Substitutions in a Minibinder Against Ribosomal Protein eL30

The starting design is a 73-residue minibinder that lays two helices against large ribosomal subunit protein eL30 from Methanococcus maripaludis.

Target: MRRRSSMDINRAIRVAVDTGNVVLGTKQAIKNIKHGEGQLVIIADNCAKDVREDIFYYTQLSETPVYTHQATSIELGAICGKPFPVSALLVLEPGNSAILNVNNEE

Starting design: MSREEYKEFLRRQIRYIEGVLALTKAKKAENEIEAKEAGGKDPEAYEDKGMFYEEQIEDTERIIKELKEELAQ

A model of the two together, with the target as the first chain:
Amino acid sequence: MRRRSSMDINRAIRVAVDTGNVVLGTKQAIKNIKHGEGQLVIIADNCAKDVREDIFYYTQLSETPVYTHQATSIELGAICGKPFPVSALLVLEPGNSAILNVNNEE
Amino acid sequence: MSREEYKEFLRRQIRYIEGVLALTKAKKAENEIEAKEAGGKDPEAYEDKGMFYEEQIEDTERIIKELKEELAQ
Repeated sequence: MRRRSSMDINRAIRVAVDTGNVVLGTKQAIKNIKHGEGQLVIIADNCAKDVREDIFYYTQLSETPVYTHQATSIELGAICGKPFPVSALLVLEPGNSAILNVNNEE
Repeated sequence: MSREEYKEFLRRQIRYIEGVLALTKAKKAENEIEAKEAGGKDPEAYEDKGMFYEEQIEDTERIIKELKEELAQ
């Protein structure tokens, strides 16, 4: 079985925030998903269960990929360059990042 | 990490996030003042910022509660 190489996901997220178009926050992410917008949802490891279930429900309907990152919401906020916790974010445009390939590293 | 080191880590995280919460509440209040002073101009912009701050307050309060519960164990 071929082992896939790792991407630096934290760096890819930060580049997407800095050079692309990223929506931070669960309510804003879901709002955009309901309108058919967005290319990838990233969820913090400690995202609340009910919020995670809502995200999966809408992303399944919209066929938007979801990636659960091994980072707390506080850590994910820091990765995004923000002082506040981020439980979920939606990538509208990846910019110069390879973040949209996160689920293709199989 | 020892149990006491982990508890001290949690205490530092709580202090940090409580500061973030206070700042976010201040920004929400400032946005409400600016919306009132705008006299109804561009109401959608102020509503969008208000929604963002409100979500941040709710999420941050939940995280503080979870950290405090973890600390108490």

Both helices meet a nonpolar patch formed by the target's helical Ile74 and its loop residues Pro83, Phe84 and Pro85. The binder's second helix also reaches target Gly25, Thr26 and Lys27, where a loop leads into a helix. All structures and outcomes here come from computation, and none from experiment.

1. Arg62, on the binder's second helix, rests against target Ala48. What happens with tyrosine in its place? Prediction: The variant ranks lower than the starting design. It cannot be placed reliably on the target, so contacts offer no explanation.

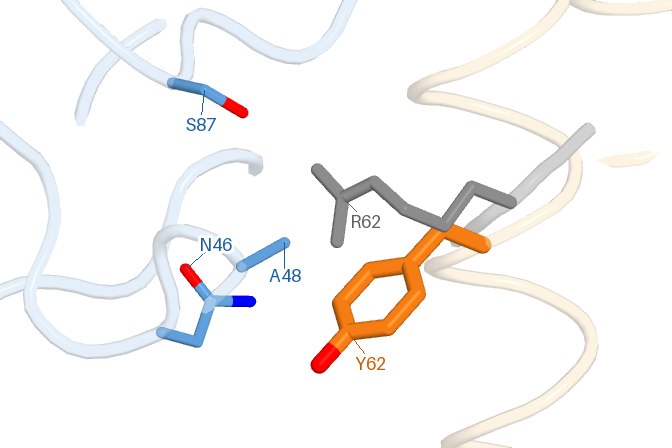
Tyrosine in place of Arg62 near target Asn46, Ala48 and Ser87, with the old side chain gray, the new one orange and target residues blue. Dashes in these pictures mark polar contacts in a single prediction; only those that persist from model to model count as bonds in the text.

2. On the second helix, Glu55 hydrogen-bonds to target Thr26 and Lys27, Thr60 grazes target Pro85, and Ile63 meets target Ile74 and Pro85. What about glutamine in place of Glu55, serine in place of Thr60 and tryptophan in place of Ile63? Prediction: Together they are expected to weaken binding greatly, and no dependable pose emerges. Lost charge or tryptophan's bulk could be responsible, but the effects cannot be separated.

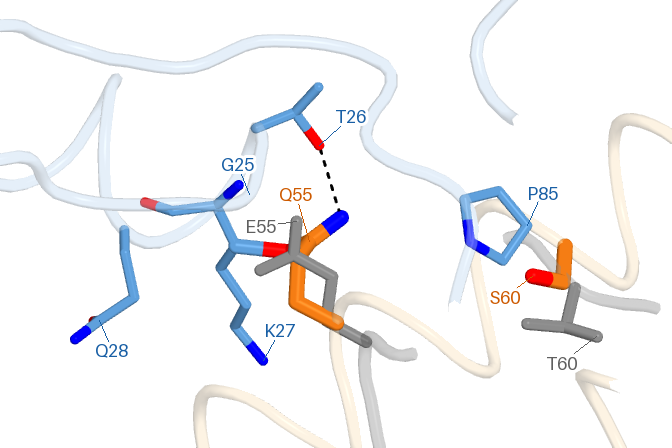
Glutamine in place of Glu55 and serine in place of Thr60, with target Gly25 through Gln28 and Pro85.

3. Tyr16, on the first helix, hydrogen-bonds to the backbone of target Pro83. How does methionine there fare, alongside glutamine in place of Glu55 by target Thr26 and phenylalanine in place of Arg62 by target Ala48? Prediction: This combination ranks lower, and its placement is uncertain. It shares Gln55 with round 2, which casts suspicion on that substitution without isolating it.

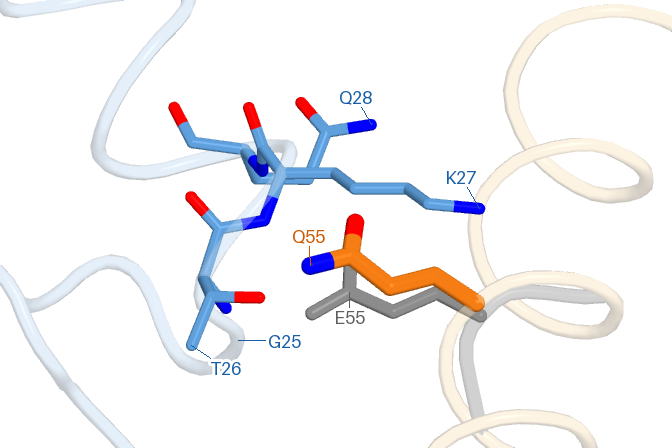
Glutamine in place of Glu55, with the variant laid onto the earlier design's pose beside target Gly25 through Gln28.

4. Gln56, on the second helix, lies against target Phe84. What does isoleucine do here? Prediction: It ranks higher, giving a new best design so far. Ile56 keeps the contact, and binder Thr60 settles against target Pro85. A branched hydrocarbon plausibly suits this nonpolar loop.

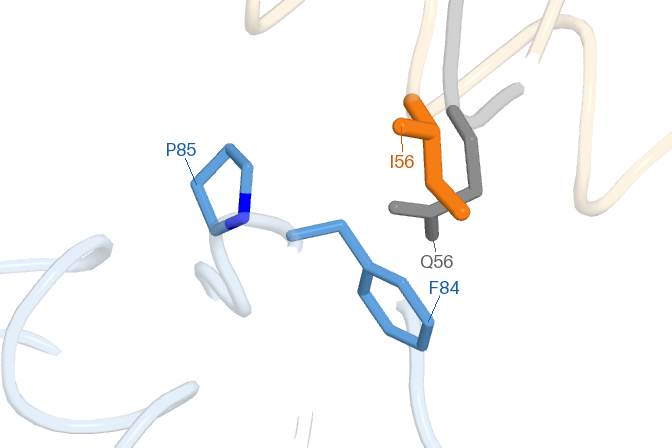
Isoleucine in place of Gln56, with target Phe84 and Pro85.

5. Glu55 lies along target Gly25, Thr26 and Lys27, hydrogen-bonding to the latter two. What if aspartate, one carbon shorter, takes its place? Prediction: The ranking is about level, so Glu55 stays. Asp55 keeps the backbone bonds but loses the bond to target Thr26's side chain. Binder Met51 gains contact with target Gln28 and Lys31, while binder Asp48 leaves target Gln28, so gains and losses may cancel.

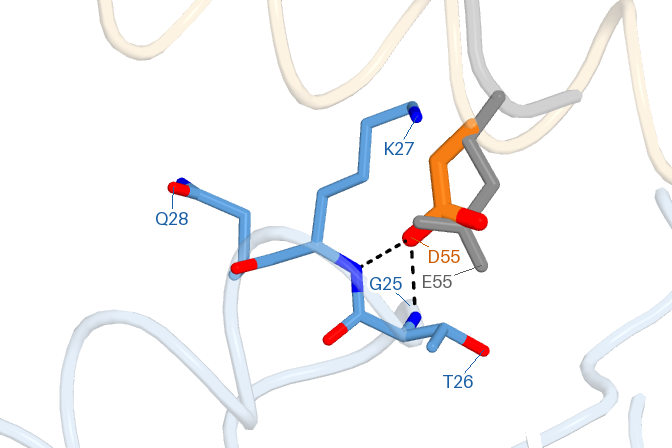
Aspartate in place of Glu55, with target Gly25 through Gln28.

6. Suppose aspartate in place of Glu55, by target Thr26, comes with glutamine in place of Ile56, by target Phe84, and alanine in place of Ile63, by target Ile74 and Pro85. What then? Prediction: The trio is predicted to strengthen binding greatly and is carried forward, undoing round 4. Asp55 bonds to the backbone of target Thr26, Lys27 and Gln28 and forms a salt bridge with Lys27. Gln56 and Ala63 keep their predecessors' partners, though binder Tyr16 loses its hydrogen bond. Perhaps the small alanine lets the helix settle where the shorter acid fits, but no single substitution can take the credit.

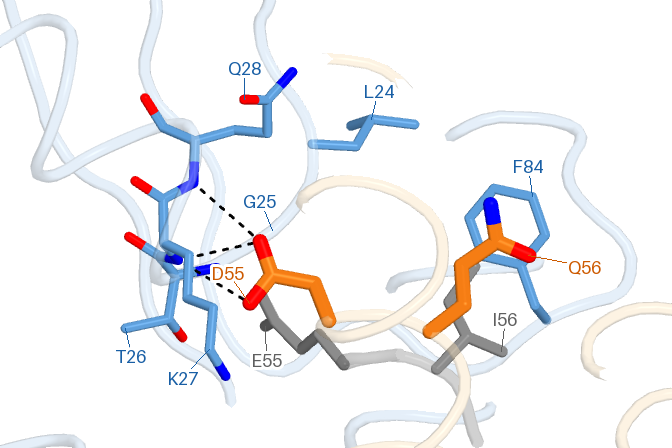
Aspartate in place of Glu55 and glutamine in place of Ile56, with target Leu24 through Gln28 and Phe84.

7. Met51, on the second helix, touches target Lys27, Gln28 and Lys31, while Ala63 faces target Ile74 and Pro85. What comes of tyrosine in place of Met51 and serine in place of Ala63? Prediction: The pair ranks far lower. Tyr51 loses target Lys31, while Ser63 adds a hydrogen bond to target Ser73. A rigid ring may fit less well than flexible methionine, or a hydroxyl may be costly beside nonpolar residues.

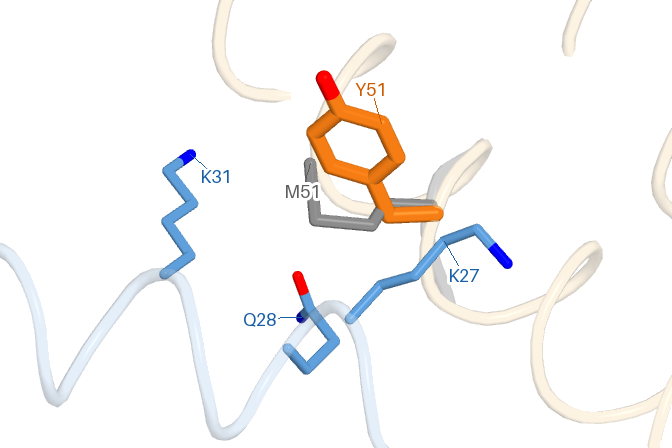
Tyrosine in place of Met51, with target Lys27, Gln28 and Lys31.

8. Asp48, on the second helix, forms a salt bridge with target Lys31. How does neutral asparagine compare? Prediction: Modelled binding is essentially unchanged, and Asp48 stays. Asn48 hydrogen-bonds to the same lysine, which apparently compensates here.

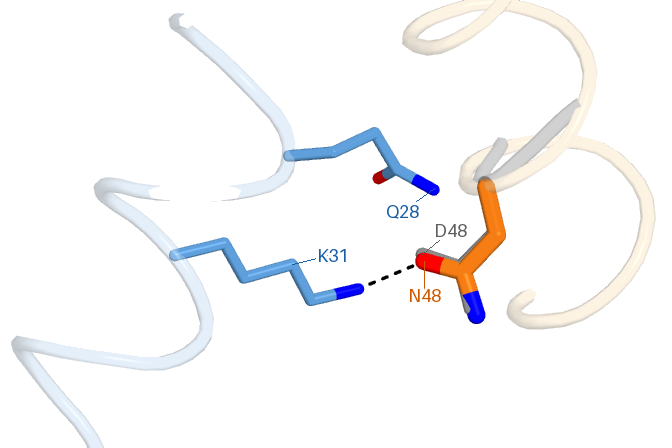
Asparagine in place of Asp48, with target Gln28 and Lys31.

9. Asp48 pairs with target Lys31, and Glu58, further along the helix, with target Lys27. What about tyrosine in place of Asp48 and tryptophan in place of Glu58? Prediction: Much weaker binding is expected. Tyr48 only brushes target Gln28, and Trp58 leans on target Thr26, Lys27 and Val51. Both salt bridges vanish, as does one from binder Glu44 to target Lys31, and the new packing probably cannot repay that loss.

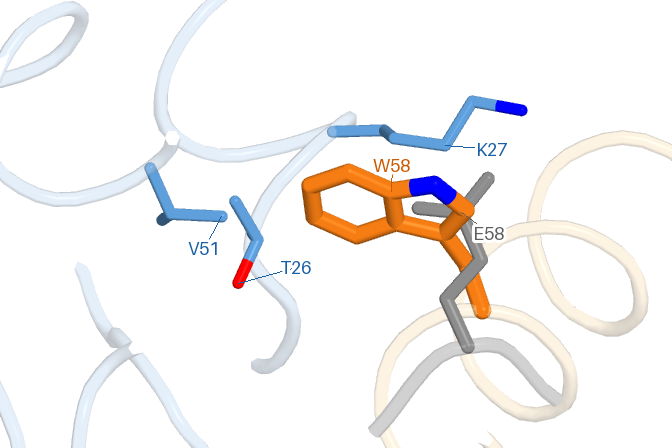
Tryptophan in place of Glu58, with target Thr26, Lys27 and Val51.

10. On the second helix, Phe52 touches target Gln28 and Phe84, while Arg62 meets target Ala48 and now forms a salt bridge with target Asp50. How do methionine in place of Phe52 and tyrosine in place of Arg62 fare? Prediction: The variant ranks higher and becomes the best design so far. Met52 keeps target Gln28, Tyr62 keeps target Ala48, and binder Asp55 gains a hydrogen bond to target Gln28's side chain. Methionine may make room for that bond. Tyr62 alone ranks lower in round 1, so either Met52 supplies the gain or the changed surroundings suit tyrosine.

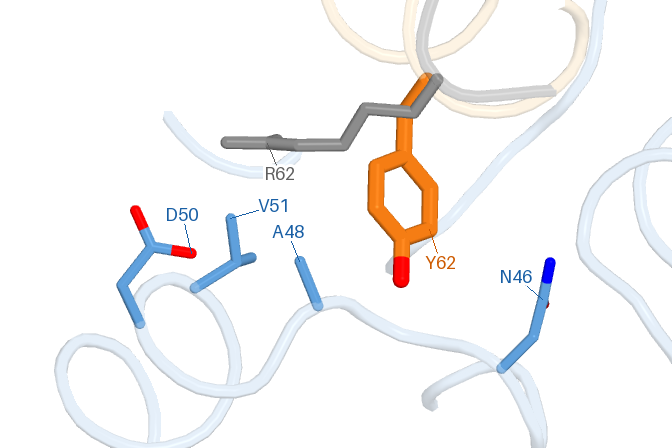
Tyrosine in place of Arg62, with target Asn46, Ala48, Asp50 and Val51.

11. What follows from glutamine in place of Asp48, the partner of target Lys31, and lysine in place of Gln56, beside target Phe84? Prediction: These substitutions are predicted to weaken binding. Gln48 hydrogen-bonds to target Lys31, and Lys56 still meets target Phe84. Since round 8 tolerates a neutral residue at 48, glutamine's length or a positive charge beside the nonpolar loop seems the likelier cause.

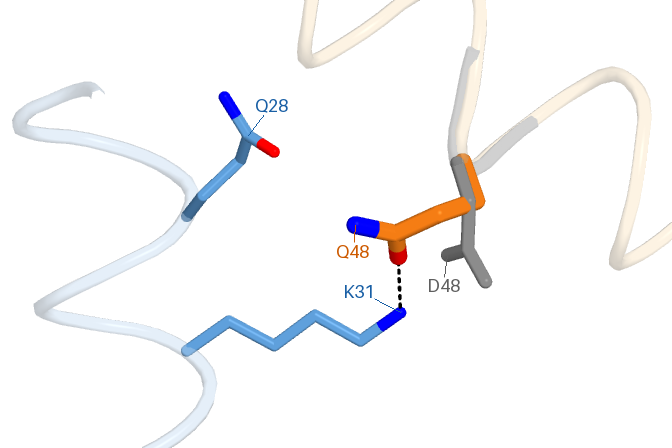
Glutamine in place of Asp48, with target Gln28 and Lys31.

12. On the first helix, Ile17 skims target Ile74 and Pro83, and Val20 sits against target Pro83 and Phe84. What about glutamine in place of Ile17 and tyrosine in place of Val20, plus leucine in place of Met52 by target Gln28? Prediction: The set ranks lower. Gln17 reaches target Pro85 and the other two keep the same partners, so the contacts leave the drop unexplained.

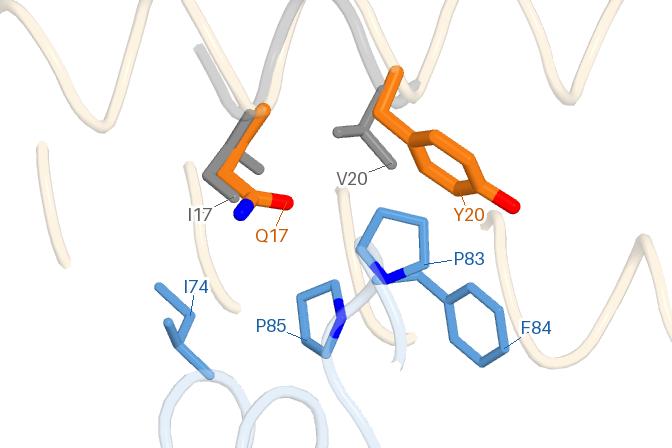
Tyrosine in place of Val20 and glutamine in place of Ile17, with target Ile74, Pro83, Phe84 and Pro85.

13. Tyr16 now makes only glancing contact with target Pro83. What does valine do in its place? Prediction: The ranking hardly moves, and Tyr16 stays. Val16 has no lasting target contact, while binder Tyr62 gains a hydrogen bond to the backbone of target Asn46. The ring at 16 seems to contribute little in this design.

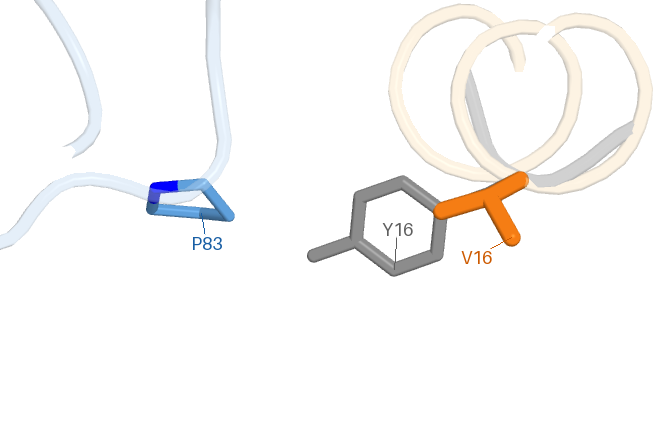
Valine in place of Tyr16, with target Pro83.

14. What about methionine in place of Tyr16, near target Pro83, with histidine in place of Asp55, which bonds to the backbone of target Thr26 through Gln28? Prediction: This variant ranks far lower. Met16 finds no steady partner. His55 touches target Gly25 and trades aspartate's bonds for one to the backbone of target Leu24. Given the tolerance at 16 in round 13, histidine is the likelier cause.

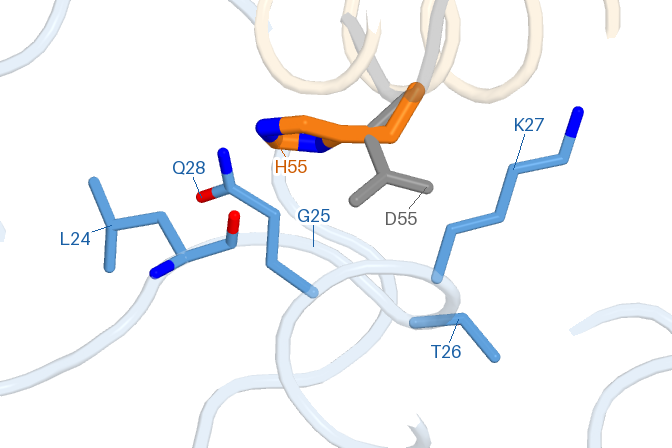
Histidine in place of Asp55, with target Leu24 through Gln28.

15. Asp55 holds that same backbone, Gln56 meets target Phe84, and Ala63 meets target Ile74 and Pro85. What happens with threonine, leucine and tyrosine in their respective places? Prediction: Computed binding weakens sharply, with no trustworthy pose to inspect. Loss of the acid or crowding at 63 is plausible, as in round 2.

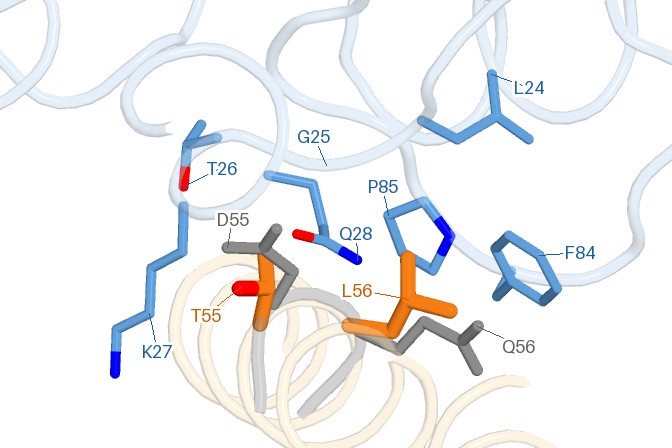
Threonine in place of Asp55 and leucine in place of Gln56, with target Leu24 through Gln28, Phe84 and Pro85.

16. And what of glutamate alone in place of Asp55, beside target Gly25 through Gln28? Prediction: It ranks far lower. Glu55 keeps the backbone bonds but loses the bond to target Gln28's side chain. Binder Met51, Met52 and Asp59 lose their packing with target Lys27, Gln28 and Pro85, respectively. The extra carbon may displace the helix. Because the two acids rank alike in round 5, the preference appears to depend on the surrounding residues.

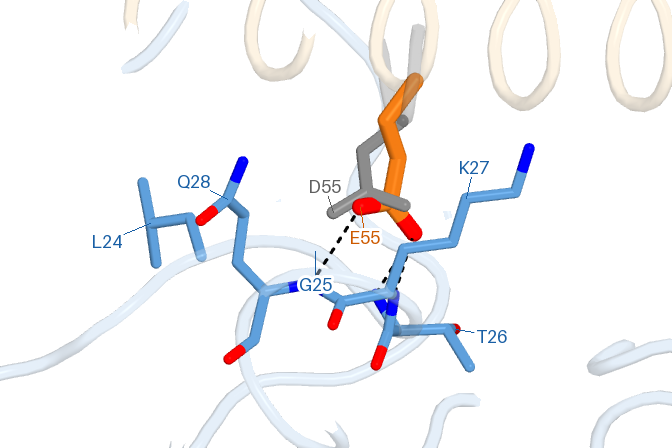
Glutamate in place of Asp55, with target Leu24 through Gln28.

The best design overall comes from round 10 and ranks far higher than the start. It carries methionine in place of Phe52, aspartate in place of Glu55, tyrosine in place of Arg62 and alanine in place of Ile63.

Final design: MSREEYKEFLRRQIRYIEGVLALTKAKKAENEIEAKEAGGKDPEAYEDKGMMYEDQIEDTEYAIKELKEELAQ

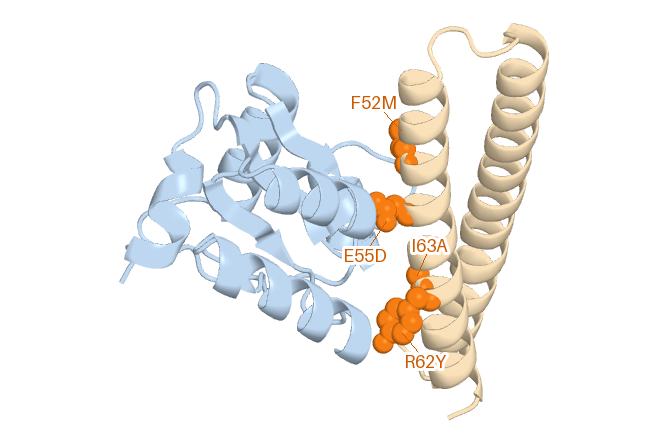
The whole final complex, with the target pale blue, the binder pale orange and side chains that differ from the start as orange spheres.

So what does this target want? The predictions favor an interface carried mainly by the binder's second helix, with aspartate at 55 facing the backbone of target Thr26 through Gln28. The start of a helix typically exposes amide groups that suit a carboxylate. Nearby, they favor flexible methionines at binder positions 51 and 52, an acid at 58 for target Lys27, and aspartate or asparagine at 48 for target Lys31.

Against the target's nonpolar patch, the favored design places compact Val20 and Ala63 and uncharged Gln56, while its Asp59 bonds to target Ser87 and its Tyr62 covers target Ala48. Binder position 16 looks tolerant. In this setting the predictions argue most clearly against lengthening the acid at 55. More tentatively, since these substitutions come in groups, they argue against removing that acid, placing bulky or polar residues at 63, adding positive charge at 56, and putting aromatic rings where the binder meets the target's lysines.